Engineer: The target is the DnaA protein helix-turn-helix from Pedobacter: MKNIKEYKSIKTYTADLQLSRLELITDFVVYEYKIDRAELFSRTRKRVISEARRKIAFLGRMFYNISGDIIAKYLHVNNEWICQLIYTAWDYVSVDKEYYEEIQKLMVKLQMYHNVTLKPLI

The starting nanobody, numbered sequentially, is: EVQLVESGGGLVQAGGSLRLSCAASGFSLSTAATYWYRQAPGKEREWVAAISRGGRLGYADSVKGRFTISRDNSKNTVYLQMNSLKPEDTAVYYCNVIELTSSFILNDYWGQGTQVTVSS

Structure prediction before any mutation:
């Protein structure tokens, strides 16, 4: 059986790569904040879950440059909501020291995973 | 072209007040986070205050209760009201603006600074 990967390489690999990056962020967030992974994709409005979705959306957009529509599909939310999540995270990161440190901790974990160094957000 | 122009610095006695301004042109401050930093001679630059894109405020502990940051979007200007000034507040004050574009690109701008001198 031939390797199907070669036929799907450009479009599928791009989508597969972005999904695996969102899954990586999700793994770090789930572990760090001790949350139920399934609730991230549910309709729950629990604060801890809403905050986790916001961090996933923000890191997906700002660390990996993943488009908002891909993140919206991943989290099962509409595109307008994703923009609100990213801007809300940006507002917190801009002025809240504790929130900034939480995001930087997650970014450091991502940088170590990829063996890269990126500019601080602020 | 993008410009940030700080103004309002000067010499003031301890206990006095100054109001710094950071006027932006070439982009809207309503899409940006704006920061005030200061640097005293021989010291590292330190963060003083911030106003987020959405209007959230942040302050360093050393200035809390004495300094107030605000934004007037109609004038595309951010202010730092500095009350109860101390000699330790003597520094060059810098405006820093980080714009988050509609394409989610971060653009980082700095002003050239304004001197604040607080005499005892």

Everything said here about structures and binding is computed, not measured.

Trial 1 combines S103→Q and F104→E in the binder's CDR3. The S103 backbone hydrogen-bonds to target R61, and F104 rests against target R61, M62, I86 and Y87. What affinity change is expected?

Analyst: A large predicted decrease, with no reliable binding pose. Putting a charge on that largely hydrophobic patch is the likelier cause, though the mutations aren't separated.

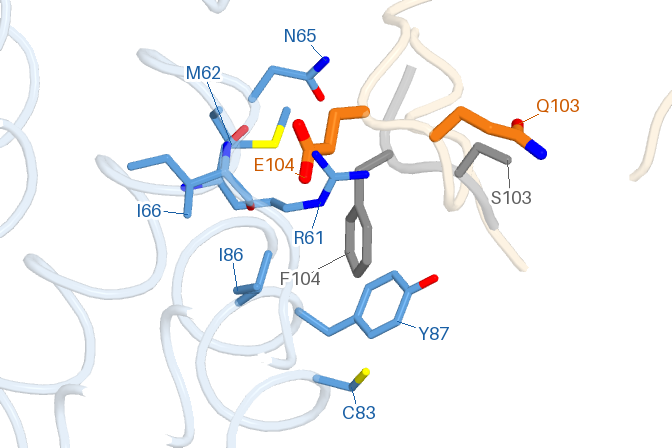
S103→Q and F104→E overlaid on the earlier pose near target R61, M62, I86 and Y87, with old side chains gray, new ones orange and target residues blue. These views use one predicted model apiece and draw its polar contacts as dashes; some don't hold up in repeat predictions, and the text doesn't count them.

Engineer: Trial 2 pairs Y35→F in CDR1 with S52→G in CDR2. Y35 hydrogen-bonds to the backbone of target S94, and S52 touches target D91. Would this be expected to raise or lower binding?

Analyst: It is predicted to lower it sharply; no convincing complex emerges. Each mutation removes a hydroxyl beside a polar partner, so either could be responsible.

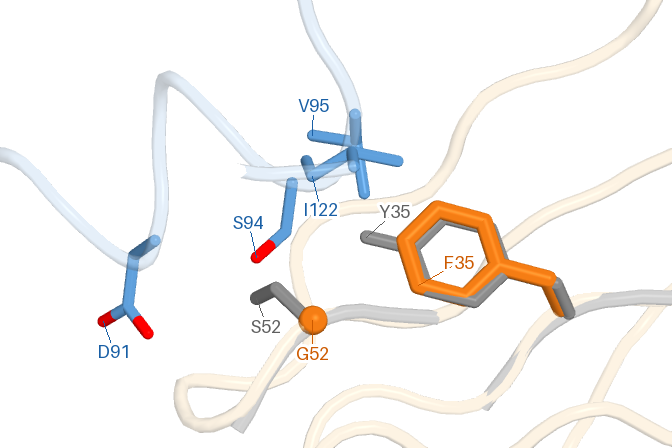
Y35→F and S52→G overlaid on the earlier pose near target D91 and S94.

Engineer: Trial 3 makes L100→T and L106→F in CDR3. Both leucines contact target M62 and W90, and L100 also reaches Y87. Is this a step backward?

Analyst: Yes, predicted binding worsens greatly and the pose becomes uncertain. Reshaping both leucines may spoil the fit around target W90.

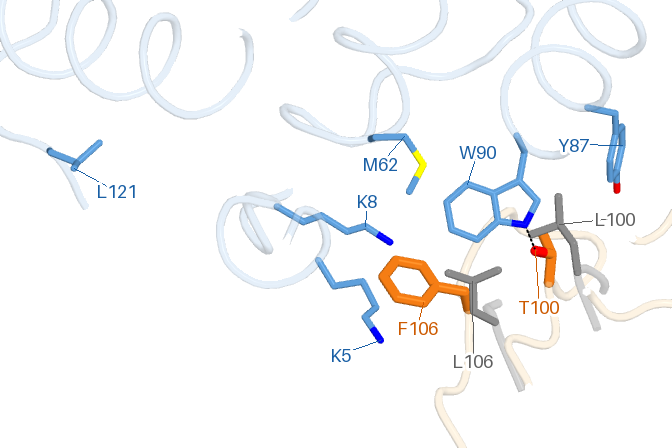
L100→T and L106→F near target M62, Y87 and W90.

Engineer: Trial 4 is L106→Y alone, replacing the leucine against target M62 and W90. Would the modelled complex be more or less stable?

Analyst: Much less stable, by prediction, with no dependable pose. Tyrosine's long, rigid side chain may not fit there.

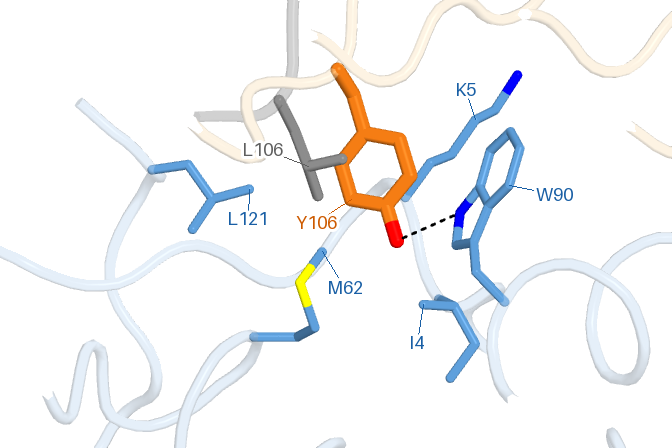
L106→Y near target M62, W90 and L121.

Engineer: Trial 5 brings S52→H and L57→M into CDR2. S52 lies against target D91, while L57 only grazes target V95. Is affinity expected to increase?

Analyst: No, a large decrease is expected, and the binder has no clear placement. Histidine may crowd target D91, though methionine could contribute.

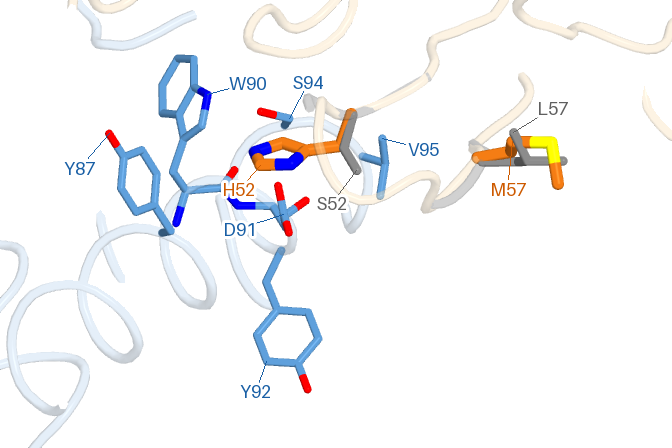
S52→H and L57→M overlaid on the earlier pose near target D91 and V95.

Engineer: Trial 6 has N96→L and S103→D in CDR3. N96 makes no consistent contact, and S103 has its backbone bond to target R61. Are they predicted to weaken or strengthen binding?

Analyst: They strengthen predicted binding, so this becomes the working design. D103 keeps the backbone bond, and L96 still has no regular partner. Binder Y35 and Y37 gain target M1 and L106 gains target I4, while binder R53 loses its salt bridge to target D91. Aspartate may suit the nearby arginine's charge, but neither mutation can be credited alone.

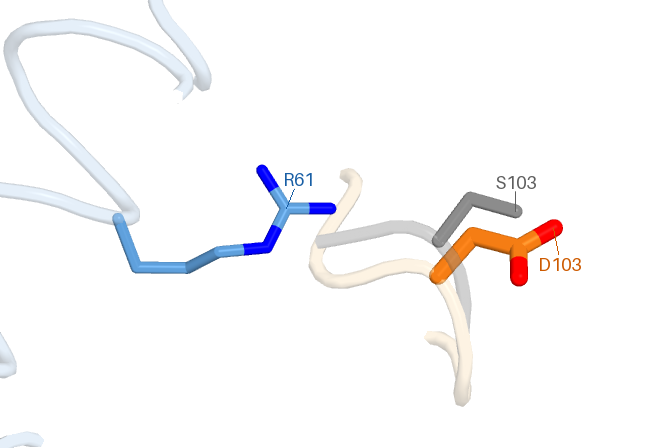
S103→D beside target R61.

Engineer: Trial 7 combines R53→S in CDR2 with L106→F. R53 leans on target Y87 and W90, and L106 on target I4, M62 and W90. How is affinity expected to change?

Analyst: It is expected to decrease. S53 only brushes target W90 and D91, F106 trades target I4 for L121, and the contacts with target M1 disappear. Despite small gains elsewhere, losing arginine's long reach over the aromatic rings may be costly.

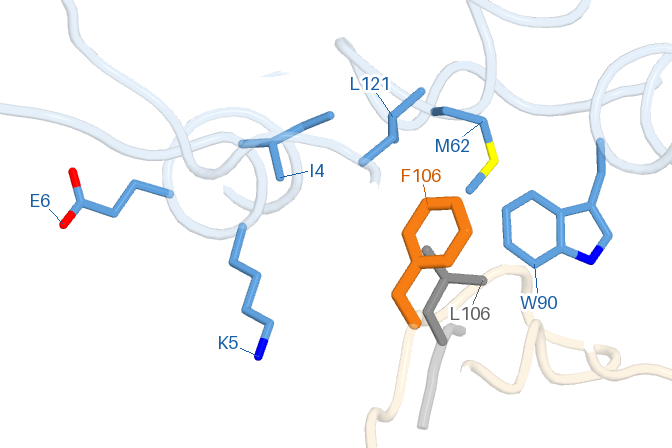
L106→F near target I4, M62, W90 and L121.

Engineer: Trial 8 introduces Y35→D and, in CDR2, A50→R. Y35 touches target M1 and hydrogen-bonds to S94; A50 skims target S94 and V95. Relative to the working design, would predicted binding rise or fall?

Analyst: Fall steeply, most likely, with no trustworthy pose. Aspartate probably lacks tyrosine's reach, and arginine may be too bulky for alanine's place.

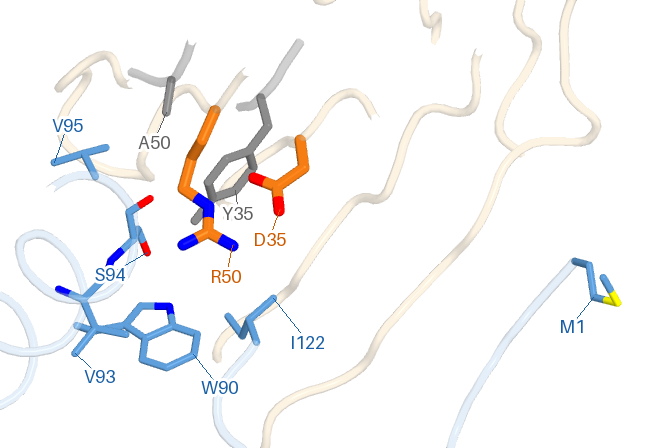
Y35→D and A50→R near target M1, S94 and V95.

Engineer: Trial 9 is L100→T by itself, where leucine contacts target Y87 and W90. Would that set the binder back?

Analyst: Yes, a long way in the prediction, leaving the pose unresolved. Shorter, polar threonine probably cannot cover those rings. This mutation could account for trial 3 on its own.

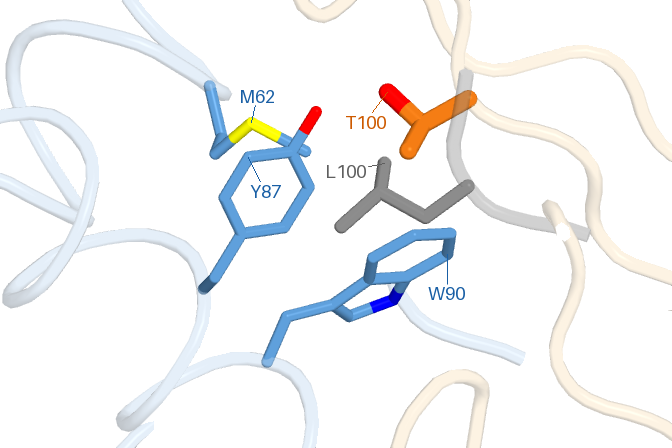
L100→T near target M62, Y87 and W90.

Engineer: Trial 10 pairs A50→S with L106→H. A50 lightly touches target S94 and V95, and L106 sits against target I4, M62 and W90. Is the predicted complex more or less stable?

Analyst: More stable, as modelled, and both mutations join the working design. S50 hydrogen-bonds to the backbone of target S94. H106 contacts target M62, F63, W90 and K119, bonding to K119 through its own backbone and also to the backbone of P120 and L121. Contacts with target M1 give way to I122. Histidine plausibly suits a spot where hydrophobic side chains meet exposed backbone, though serine may share the credit.

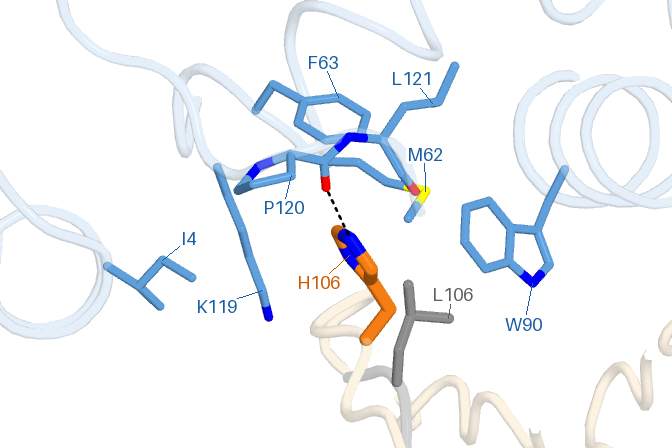
L106→H among target M62, F63, W90, K119, P120 and L121.

Engineer: Trial 11 makes S50→A and H106→I. S50 bonds to target S94, and H106 to the target's K119–L121 loop. Is higher affinity expected?

Analyst: No, it is expected to be much lower. A50 hardly meets target S94 and V95, and I106 keeps only target M62 and W90. Neither side chain can hydrogen-bond, which supports the inference that those polar contacts matter.

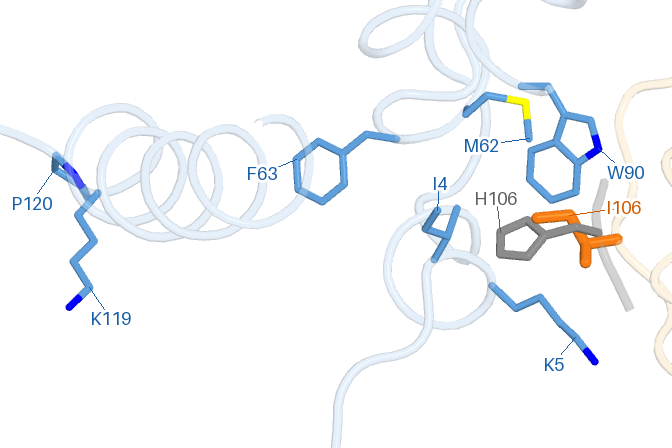
H106→I near target M62, W90, K119 and P120.

Engineer: Trial 12 is R53→Y, replacing an arginine that now rests on target Y87. Does computed binding weaken or strengthen?

Analyst: It is predicted to weaken greatly, with no credible pose. A stiff ring may be unable to lie where flexible arginine does, and the positive charge near target D91 is gone.

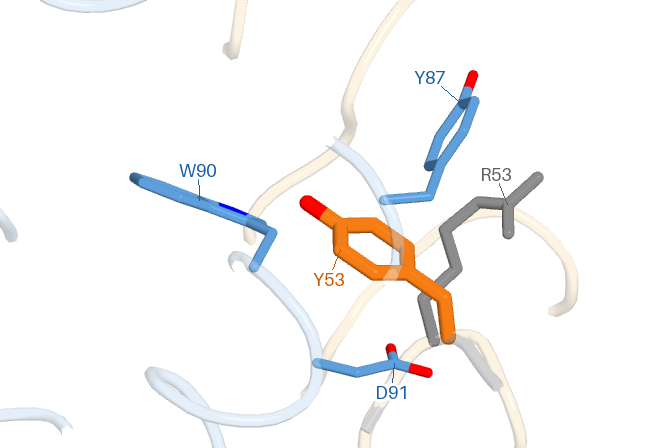
R53→Y near target Y87, W90 and D91.

Engineer: Trial 13 combines S52→Y and L96→I. S52 hydrogen-bonds to target D91, and L96 just reaches target I122. What is the expected effect on affinity?

Analyst: A large predicted drop, without a settled pose. Crowding at binder position 52 seems likelier than harm from the conservative leucine swap, but neither is isolated.

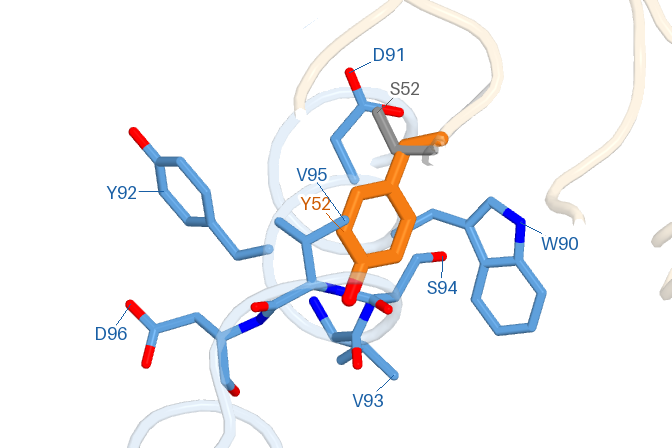
S52→Y overlaid on the earlier pose near target D91, S94 and V95.

Engineer: Trial 14 makes L100→A and F104→I. L100 covers target M62, Y87 and W90; F104 covers target R61, M62, C83, I86 and Y87. Would they be expected to raise or lower binding?

Analyst: Lower it greatly, by prediction; the pose is no longer well defined. Both replacements are hydrophobic but smaller, suggesting that this surface needs bulk as well.

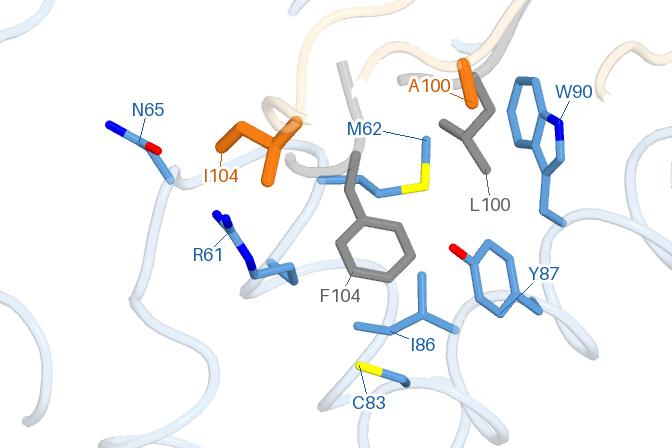
L100→A and F104→I overlaid on the earlier pose near target M62, I86, Y87 and W90.

Engineer: Trial 15 pairs S52→R with D103→Q. S52 bonds to target D91, and the D103 backbone to target R61. Is this a step backward?

Analyst: Yes, a big one by prediction, with no firm pose. Arginine could pair with target D91 in principle, but like histidine and tyrosine it may lack room. Glutamine also removes the negative charge near target R61, so the cause is ambiguous.

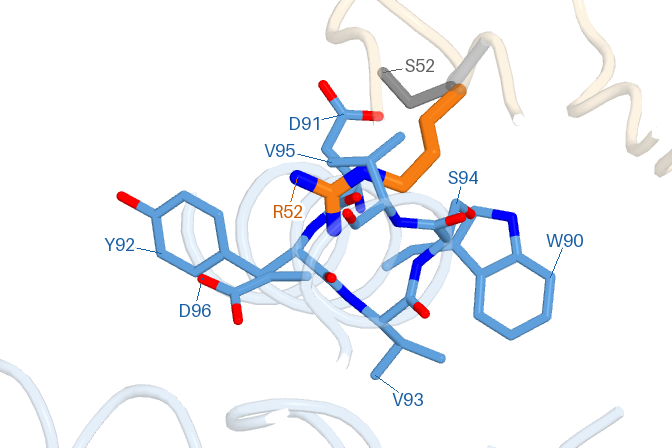
S52→R overlaid on the earlier pose near target D91, S94 and V95.

Engineer: Trial 16 is Y35→T. The tyrosine hydrogen-bonds to target S94 and touches I122. Would the modelled complex gain or lose stability?

Analyst: It is predicted to lose stability. T35 scarcely reaches target S94, although binder S50 picks up target V95. Threonine keeps a hydroxyl but is probably too short to use it.

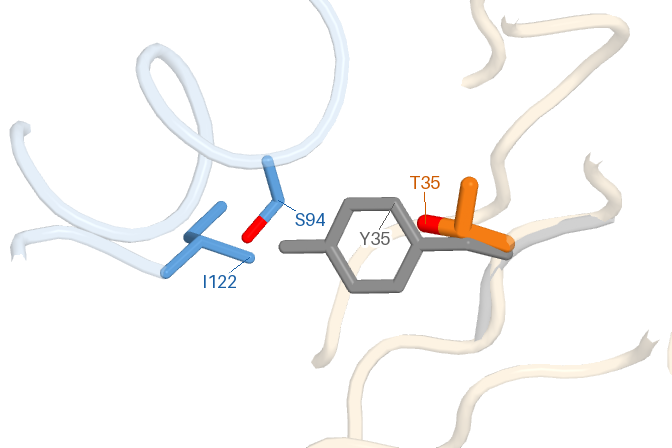
Y35→T near target S94 and I122.

Engineer: Trial 17 is D108→P in CDR3, where aspartate has no lasting target contact. Is affinity expected to increase?

Analyst: Yes, an increase is expected, and the mutation is kept. Proline makes no lasting contact either, so contacts don't explain the gain. It might stiffen the loop in a useful shape.

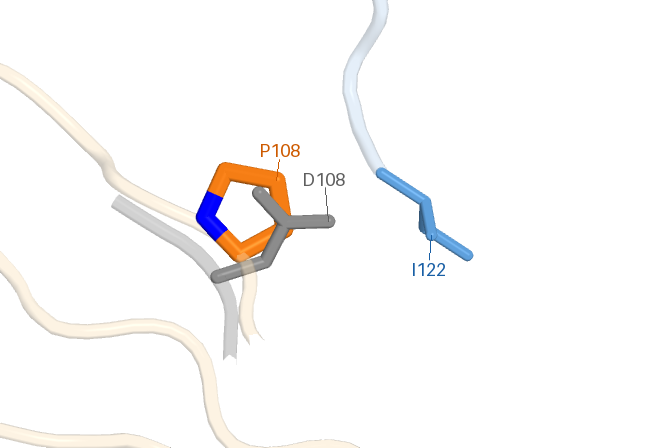
D108→P near target I122.

Engineer: Which design is best overall?

Analyst: The one from trial 17, carrying A50→S, N96→L, S103→D, L106→H and D108→P. Its modelled interface is confident, and its predicted binding is far better than at the start: EVQLVESGGGLVQAGGSLRLSCAASGFSLSTAATYWYRQAPGKEREWVASISRGGRLGYADSVKGRFTISRDNSKNTVYLQMNSLKPEDTAVYYCLVIELTSDFIHNPYWGQGTQVTVSS

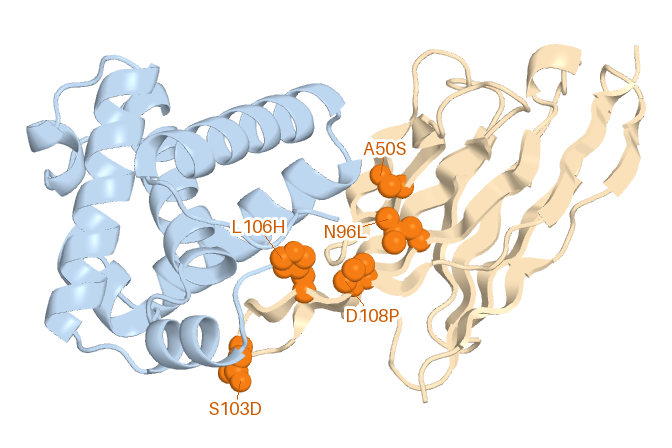
The final complex, with the target pale blue, the binder pale orange and side chains that differ from the start as orange spheres.

Engineer: What does this target want from a binder?

Analyst: The predictions favor substantial hydrophobic side chains over target M62, I86, Y87 and W90, supplied by binder I98, L100 and F104. At that patch's edge they favor binder H106, which also hydrogen-bonds to the target's C-terminal loop.

Around target D91 and S94, they favor hydrogen-bonding partners of the right length: tyrosine at binder position 35 and small serines at 50 and 52. Binder R53 rests on target Y87, while G54 and R56 engage target D91. Binder D103 holds target R61 through its backbone, and P108 seems to help indirectly.

The predictions disfavor shortening binder Y35 or L100, and tyrosine at 53 or 106. From paired mutations, so less certainly, they also disfavor bulk at 50 or 52, serine at 53, isoleucine at 106, and a smaller or charged residue at 104.